# A nanobody at the tryptophan of EutQ

A tryptophan sits on a strand of the ethanolamine utilization protein EutQ, flanked by a proline and a glutamine. Its broad ring is the landmark of the site addressed here by a nanobody, a single antibody domain. All structures and binding effects below are computed predictions, not laboratory measurements.

Target sequence: MTSTEKTPPRVARFADLSFAPRFAYPEMCEVTEVAGLADRSELAGGFARFRAAEIPWQVRYDELILVLEGQFSVETPEGVLSAGPRDTIWLPAGTPVTYRAEDALVFYSLQPASWASAEGEA

Starting nanobody: QVQLVESGGGLVQAGGTLKLSCAASGSSFTIIIMAWYRQAPGKQRELVASIFELGYTRYADSVKGRFTISKDNAENTLYLRMNSLKPEDTAVYYCKANVLRGEDFYDYWGQGTQVTVSS

Predicted structure:
């Protein structure tokens, strides 16, 4: 197997996933990536769990967020985007946000999967 | 690792003006957000103003129209110009930076600078 080949198709079983802290706020956000750069994929996706969260961020990638459980809000310069289960949120790269949720589970997909490769390298 | 050094605090009469500075130094980081927080005696630390990497700014309601946050990207320096100062603005003002290195996201805080507004 060459280092440039994508990993084979697979199922990620939610019950088997392990969440790990994300951002500087481990009590507020945990994530589990189900596919991404390690698969040689152009996109990345996974689940994020938010609890009593208020997380500032500037989006580094184009992102779609599907809400699965609870209520999820994104403060943006254009206003607050509020979403519940089965709603989706579109966030283009460069958007300044504050993520807010009392208790929410989302699926995210983002592109490019390699977004972090240049961050802080210089 | 990032170091933040605040300056510009001091004693000023009500109605006066101060300009705070926060110099960020270090290597191998991308600064995503810089912010000023303040903490008055007996109160919780509160956000005063923040500025995002691409220039979007946010202000606490109590300082809108009086304070202006800005940054100099070439010097990695954050500023807070405080006009029409009131005694209730008296606090230690802290610089905060949210930084990114690869996927790793970190918060750094300065040591703070005292601002005292006399009546």
């Amino acid at each position: 197997m060459t280092s440039t080949e994508k990993t084979p198709p697979r199922v990620a079983r939610f019950a088997d996933l392990s969440f790990a802290p994300r951002f500087a706020y481990p009590e507020m956000c945990e994530v589990t990536e189900v596919a991404g750069l390690a698969d040689r994929s152009e996109l990345a996706g996974g689940f994020a769990r938010f609890r009593a969260a208020e997380i500032p961020w500037q989006v580094r990638y184009d992102e779609l967020i599907l809400v699965l459980e609870g209520q999820f809000s994104v403060e943006t310069p254009e206003g607050v985007l509020s979403a519940g289960p089965r709603d989706t949120i579109w966030l283009p790269a460069g958007t300044p946000v504050t993520y807010r949720a009392e208790d929410a589970l989302v699926f995210y997909s983002l592109q490019p999967a390699s977004w972090a490769s240049a961050e802080g390298e210089a | 690792q990032v170091q933040l050094v605040e300056s510009g605090g001091g004693l000023v009469q009500a109605g006066g003006t101060l300009k705070l500075s926060c110099a960020a130094s270090g290597s191998s980081f991308t600064i995503i957000i810089m912010a000023w927080y303040r903490q008055a005696p007996g109160k919780q630390r509160e956000l005063v103003a923040s500025i995002f990497e691409l220039g979007y700014t946010r202000y606490a309601d109590s300082v809108k129209g009086r304070f202006t946050i800005s940054k100099d990207n070439a010097e990695n320096t954050l500023y807070l110009r405080m006009n029409s100062l009131k005694p209730e603005d008296t606090a230690v003002y802290y610089c905060k930076a949210n930084v990114l290195r690869g996927e790793d996201f970190y918060d750094y805080w300065g040591q703070g600078t005292q601002v005292t507004v006399s009546s």

Numbering runs sequentially along each chain, without an antibody scheme. The nanobody uses three loops. CDR1 lies against that tryptophan, W57, and reaches target E119 and G120. CDR2 meets target Q58, R60, E75 and P96, while CDR3 spans target F23, Y25, W57 and W115.

Each step mutates the current lead, the best design so far.

## The outer contacts of CDR2 and CDR3

Problem 1: What happens with R58K in CDR2, plus E103P and D107E in CDR3?

Solution: Predicted binding is improved, and all three mutations carry forward. K58 keeps the arginine's salt bridge to target E75 and hydrogen bond to target T98, while E107 still bonds to target Y25. P103 keeps a backbone hydrogen bond to target R22 and rests on A116, but leaves W115. The contacts do not explain the gain, though proline may stiffen the loop.

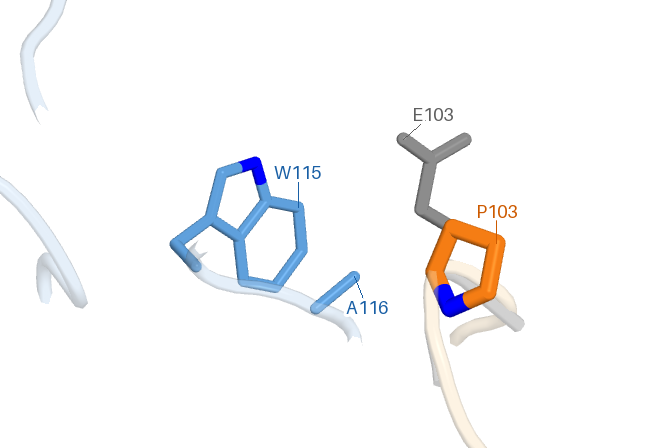
E103P beside target W115 and A116, with the old side chain gray, the new one orange and target residues blue. These views use one predicted model apiece and draw its polar contacts as dashes; some don't hold up in repeat predictions, and the text doesn't count them.

Problem 2: How does CDR2 respond to L54Y and Y56R?

Solution: The predicted loss is large, with no reliable bound pose. In the current lead, L54 lies against target Q58 and G94, and Y56 against target P77 and P96. Aromatic rings pair well with prolines, so arginine may be a poor substitute, and tyrosine may crowd the leucine's space.

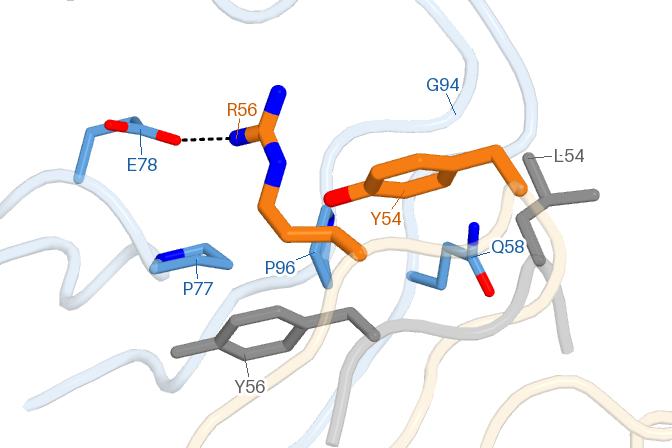
L54Y and Y56R near target Q58, P77, G94 and P96.

Problem 3: What do F29Y in CDR1 and P103L in CDR3 do?

Solution: They are predicted to be neutral and are not kept. Either ring at binder position 29 only grazes target G120. L103 gains contact with target W115 but loses the backbone bond to target R22, possibly an even trade.

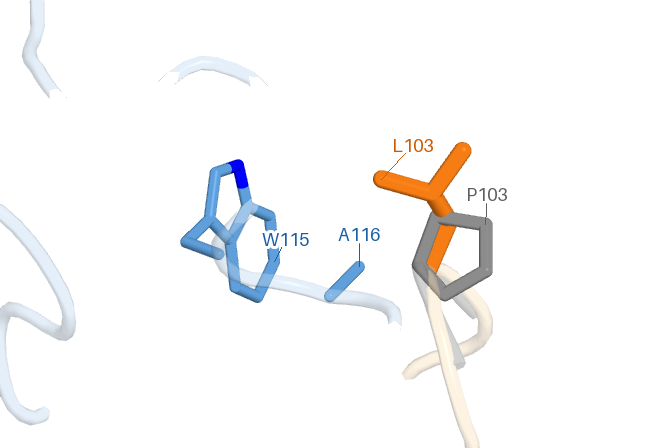
P103L beside target W115 and A116.

## Around the target's charged side chains

Problem 4: What follows from I32W in CDR1 with E53H in CDR2?

Solution: The design is far less likely to bind, by the model, and cannot be placed with confidence. In the current lead, I32 touches target Q58, while E53 hydrogen-bonds to it and forms a salt bridge with target R60. Histidine lacks that negative charge, and tryptophan may be too bulky.

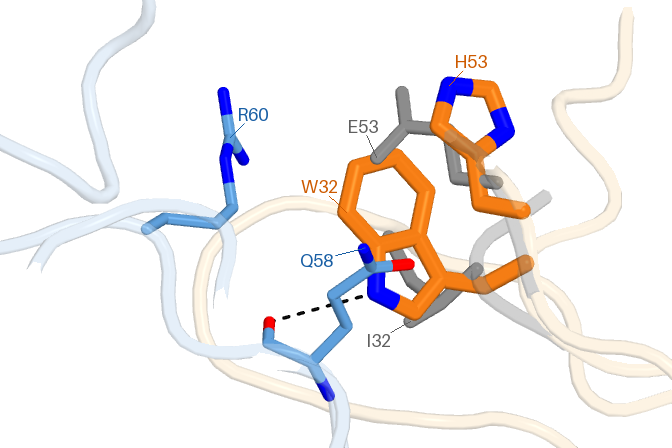
I32W and E53H beside target Q58 and R60.

Problem 5: How do K58E in CDR2 and N98F in CDR3 fare?

Solution: The predicted effect is strongly negative. Binder position 58 loses its bonds to target E75 and T98, plausibly because the two glutamates repel. At binder position 98, a hydrogen bond to target Y25 gives way to glancing contact with target A24 and W57, as phenylalanine has no polar group to offer.

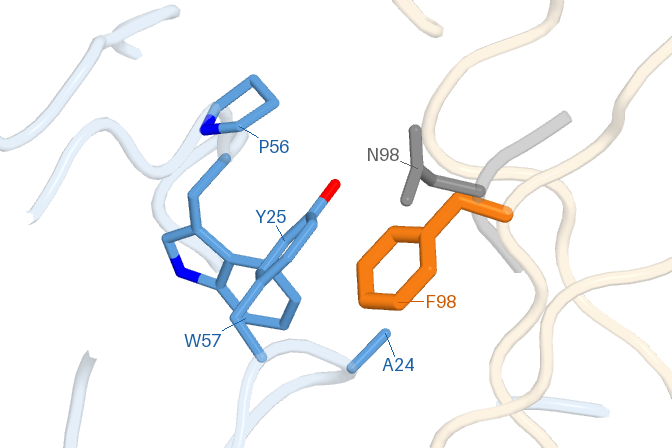
N98F among target A24, Y25, P56 and W57.

Problem 6: What about I32S in CDR1 with L100D in CDR3?

Solution: Predicted binding is sharply reduced, and no dependable pose emerges. The current lead's L100 nestles among target W57, R60, W115 and E119. Aspartate there would probably pay heavily for shedding water, even with an arginine nearby. Serine may also be too short to reach target Q58 as I32 does.

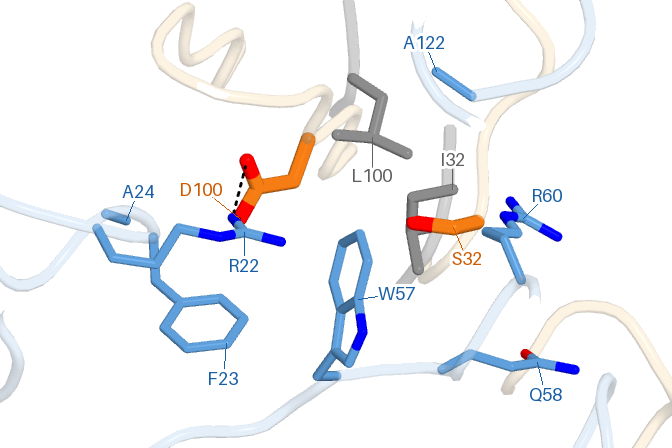
L100D and I32S with target residues including F23, W57, Q58 and R60.

## The surface around W57 and W115

Problem 7: What is the effect of I32Y in CDR1 and F105M in CDR3?

Solution: This is a predicted gain, and both join the current lead. Binder position 32 shifts from target Q58 to W57. M105 retains the phenylalanine's contacts with target F23 and W57 and adds R22 and W115, perhaps because a flexible chain follows this surface better.

Elsewhere, binder F29 gains a backbone hydrogen bond to target G120, while binder E53 and P103 lose their hydrogen bonds to target Q58 and R22. Neither mutation can be credited alone.

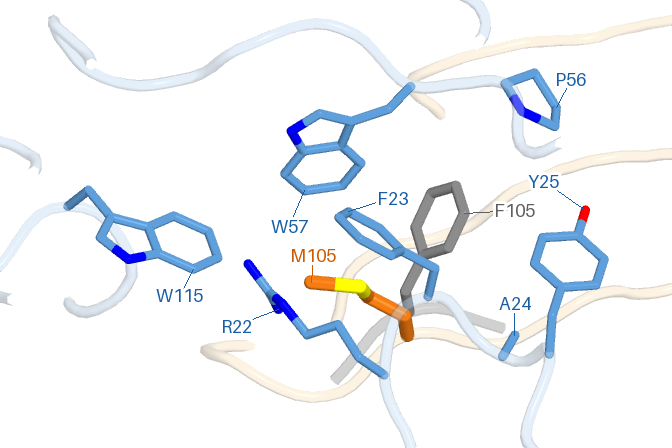
F105M with target residues including R22, F23, W57 and W115.

Problem 8: How do S28T in CDR1 and L100Y in CDR3 compare with the current lead?

Solution: They are predicted to be deleterious. T28 loses the serine's faint contact with target G120 and A122. Y100 keeps the leucine's neighbors and adds hydrogen bonds to target R60 and E119. However, binder F29, T30 and G102 lose their bonds to the target backbone at E119 and G120, suggesting that the larger ring displaces this loop. New hydrogen bonds can come at the expense of existing ones.

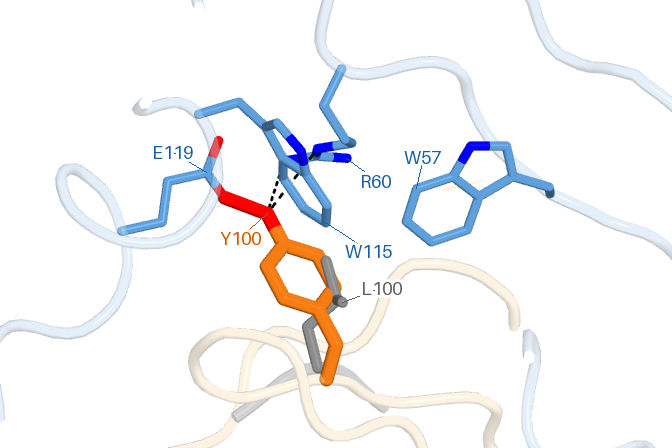
L100Y among target W57, R60, W115 and E119.

## CDR2 and the target's strands

Problem 9: What comes of F52L and K58Y, both in CDR2?

Solution: A large predicted loss follows, without a trustworthy pose. The current lead's F52 lies against target W57 and P96, which leucine may cover less well. Tyrosine also cannot replace the lysine's salt bridge to target E75.

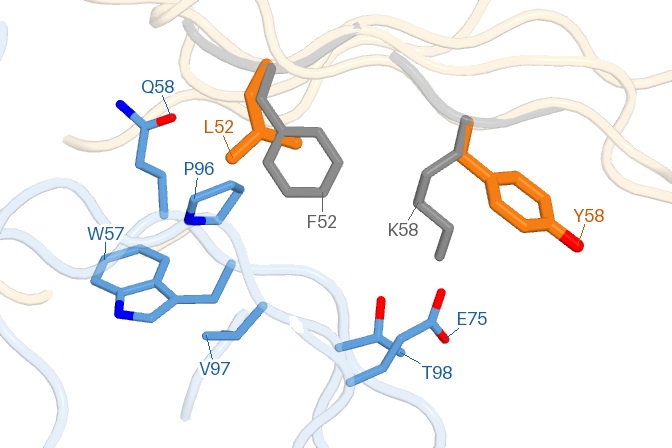
K58Y and F52L, laid onto the earlier design's pose, near target W57, E75, P96 and T98.

Problem 10: How does the nanobody take Y32S in CDR1 with F52H in CDR2?

Solution: Predicted binding is greatly reduced, and the placement becomes uncertain. Both original rings touch target W57. A small serine and a more polar histidine probably strip away much of the nonpolar surface that meets it.

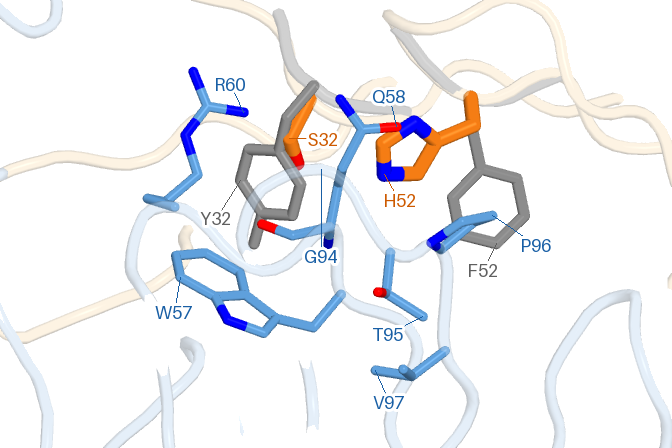
F52H and Y32S, overlaid on the earlier design's pose, near target W57, Q58 and P96.

Problem 11: What do S28W and F29E in CDR1 do alongside E53Y in CDR2?

Solution: The trio is predicted to be highly deleterious, with no convincing pose. E53Y removes the charge that pairs with target R60. The other mutations put bulk and negative charge where CDR1 meets target G120, between two target glutamates. Any of these could contribute.

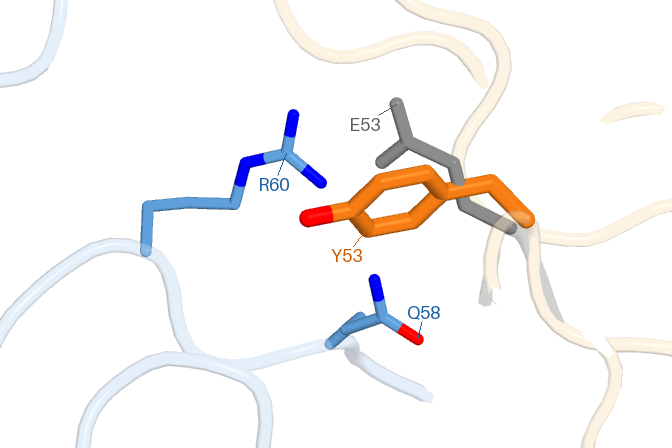
E53Y, placed on the earlier design's pose, beside target Q58 and R60.

Problem 12: What if CDR2 takes the smaller, polar residues of L54S and Y56N?

Solution: By the model, binding is much less likely, and no pose is well supported. The shorter side chains probably give up packing against target Q58, G94, P77 and P96. Together with step 2, this suggests that the leucine and tyrosine pair suits the patch in both size and chemistry.

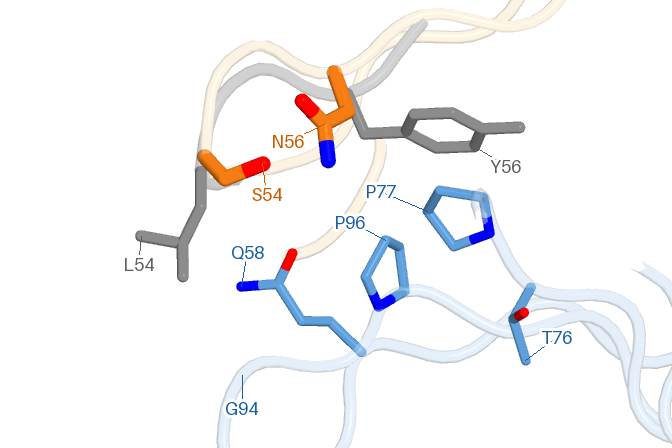
Y56N and L54S, laid onto the earlier design's pose, near target Q58, P77, G94 and P96.

## From P56 to the E119 loop

Problem 13: Where do I33Y in CDR1 and V99T in CDR3 take the design?

Solution: The predicted effect is positive, and both are kept. Y33 touches target P56 but gives up the isoleucine's contact with W57, while binder position 99 makes no stable contact before or after. The additions lie elsewhere: binder F52 now reaches target P56 and V97, and binder K96 hydrogen-bonds to target Y25. The benefit may therefore be indirect, through a resettling of the loops.

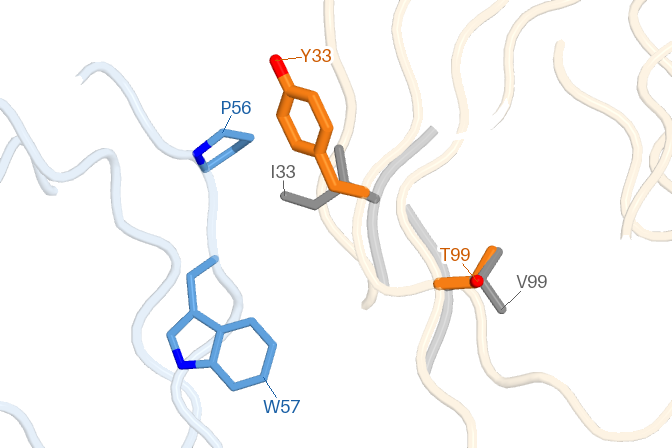
I33Y and V99T with target P56 and W57.

Problem 14: What results from E53I in CDR2 and G102F in CDR3?

Solution: The predicted loss is severe, leaving no reliable pose. Isoleucine cannot keep the salt bridge to target R60. The current lead's G102 bonds backbone to backbone with target E119, a close approach that a phenyl ring may obstruct.

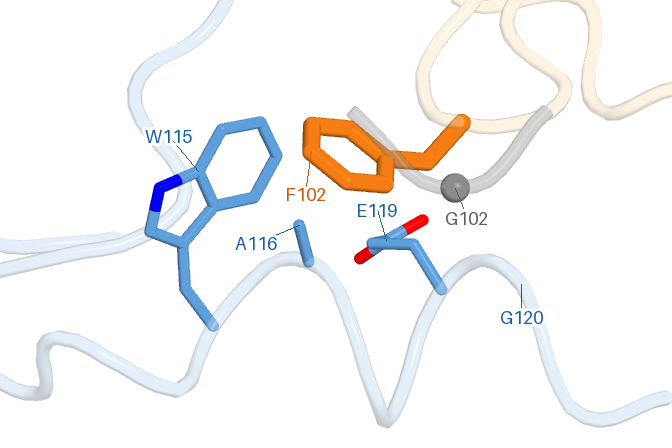
G102F near target W115, A116, E119 and G120.

Problem 15: How does the CDR1 reversion Y32I fare with G102D and Y106G in CDR3?

Solution: Predicted binding is reduced by a wide margin. I32 still touches target W57, and binder position 106 still brushes target A24. D102, however, loses the backbone bond to target E119, perhaps through charge repulsion or the loss of glycine's flexibility. Binder T30 and K58 also lose hydrogen bonds to target G120 and T98, and binder M105 leaves target R22.

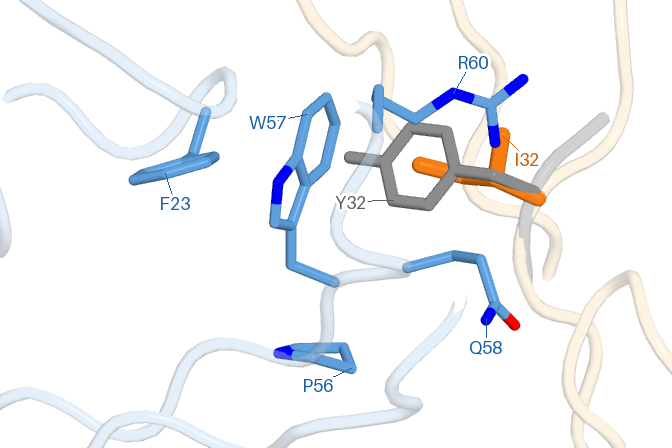
Y32I near target F23, P56, W57, Q58 and R60.

Problem 16: What happens when CDR1 receives F29S and Y32H?

Solution: The pair is predicted to be strongly deleterious. H32 stays against target W57, and binder position 29 merely skims target E121 instead of G120. Binder P103 and M105 gain contacts, but binder F52, L54 and L100 part from target V97, G94 and R60, respectively. The nanobody may have shifted, though the contacts do not clearly explain so large a loss.

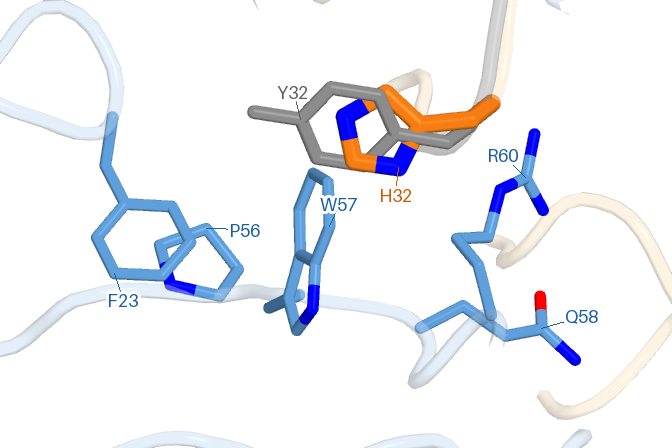
Y32H near target F23, P56, W57, Q58 and R60.

Problem 17: What is the effect of F52Y in CDR2 with L100P in CDR3?

Solution: It is a large predicted loss, with no credible pose. The current lead's F52 sits among target P56, W57, P96 and V97, where an added hydroxyl may not fit. Proline could bend CDR3 and forfeit the leucine's packing against target W57 and W115.

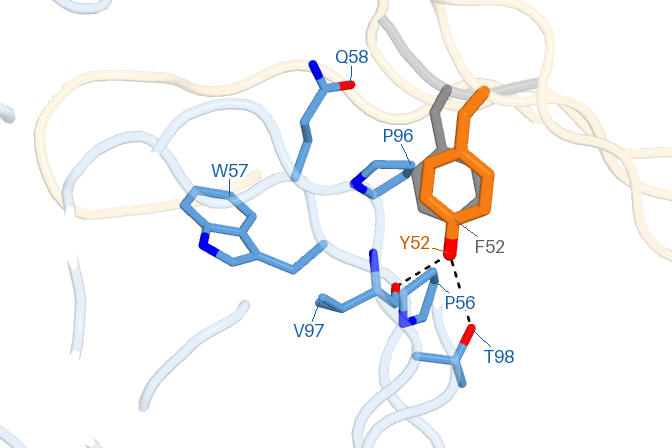
F52Y with target residues including P56, W57, P96 and V97.

## The whole interface

The best design comes from step 13 and is far more likely to bind than the start, by the model. It carries I32Y, I33Y, R58K, V99T, E103P, F105M and D107E, and its interface is predicted with confidence.

Final nanobody: QVQLVESGGGLVQAGGTLKLSCAASGSSFTIYYMAWYRQAPGKQRELVASIFELGYTKYADSVKGRFTISKDNAENTLYLRMNSLKPEDTAVYYCKANTLRGPDMYEYWGQGTQVTVSS

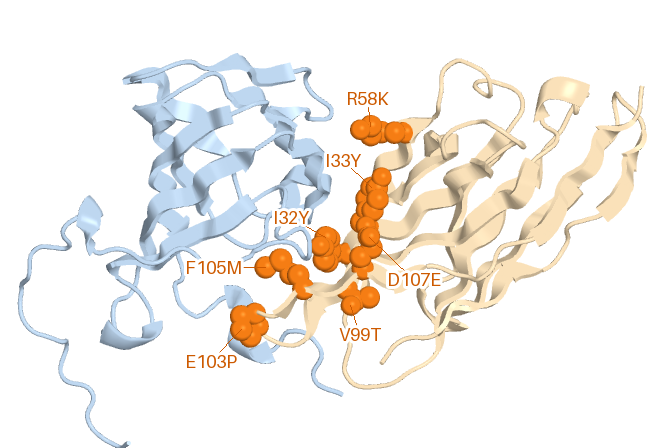
The final complex, with the target pale blue, the binder pale orange and side chains that differ from the start as orange spheres.

The predictions favor nonpolar and aromatic cover around target P56 and W57, supplied by binder Y32, Y33, F52, L100 and a flexible M105. Binder L54 and Y56 extend that packing toward target G94, P77 and P96. Since every step combines mutations, the preferences of single positions remain inferences.

Around this core, the favored designs keep an acid at binder position 53 for target R60 and a base at binder position 58 for target E75. Binder K96, N98 and E107 offer hydrogen bonds to target Y25, while binder T30 and G102 hold the target backbone at G120 and E119. Binder position 103 appears to accept either proline or leucine.

The predictions argue against removing either salt bridge, putting small polar residues into the packed patches, or giving binder position 102 a side chain. They also favor leaving binder F52 and L100 alone, as every variant that replaces either is predicted to bind less well, even one that adds hydrogen bonds.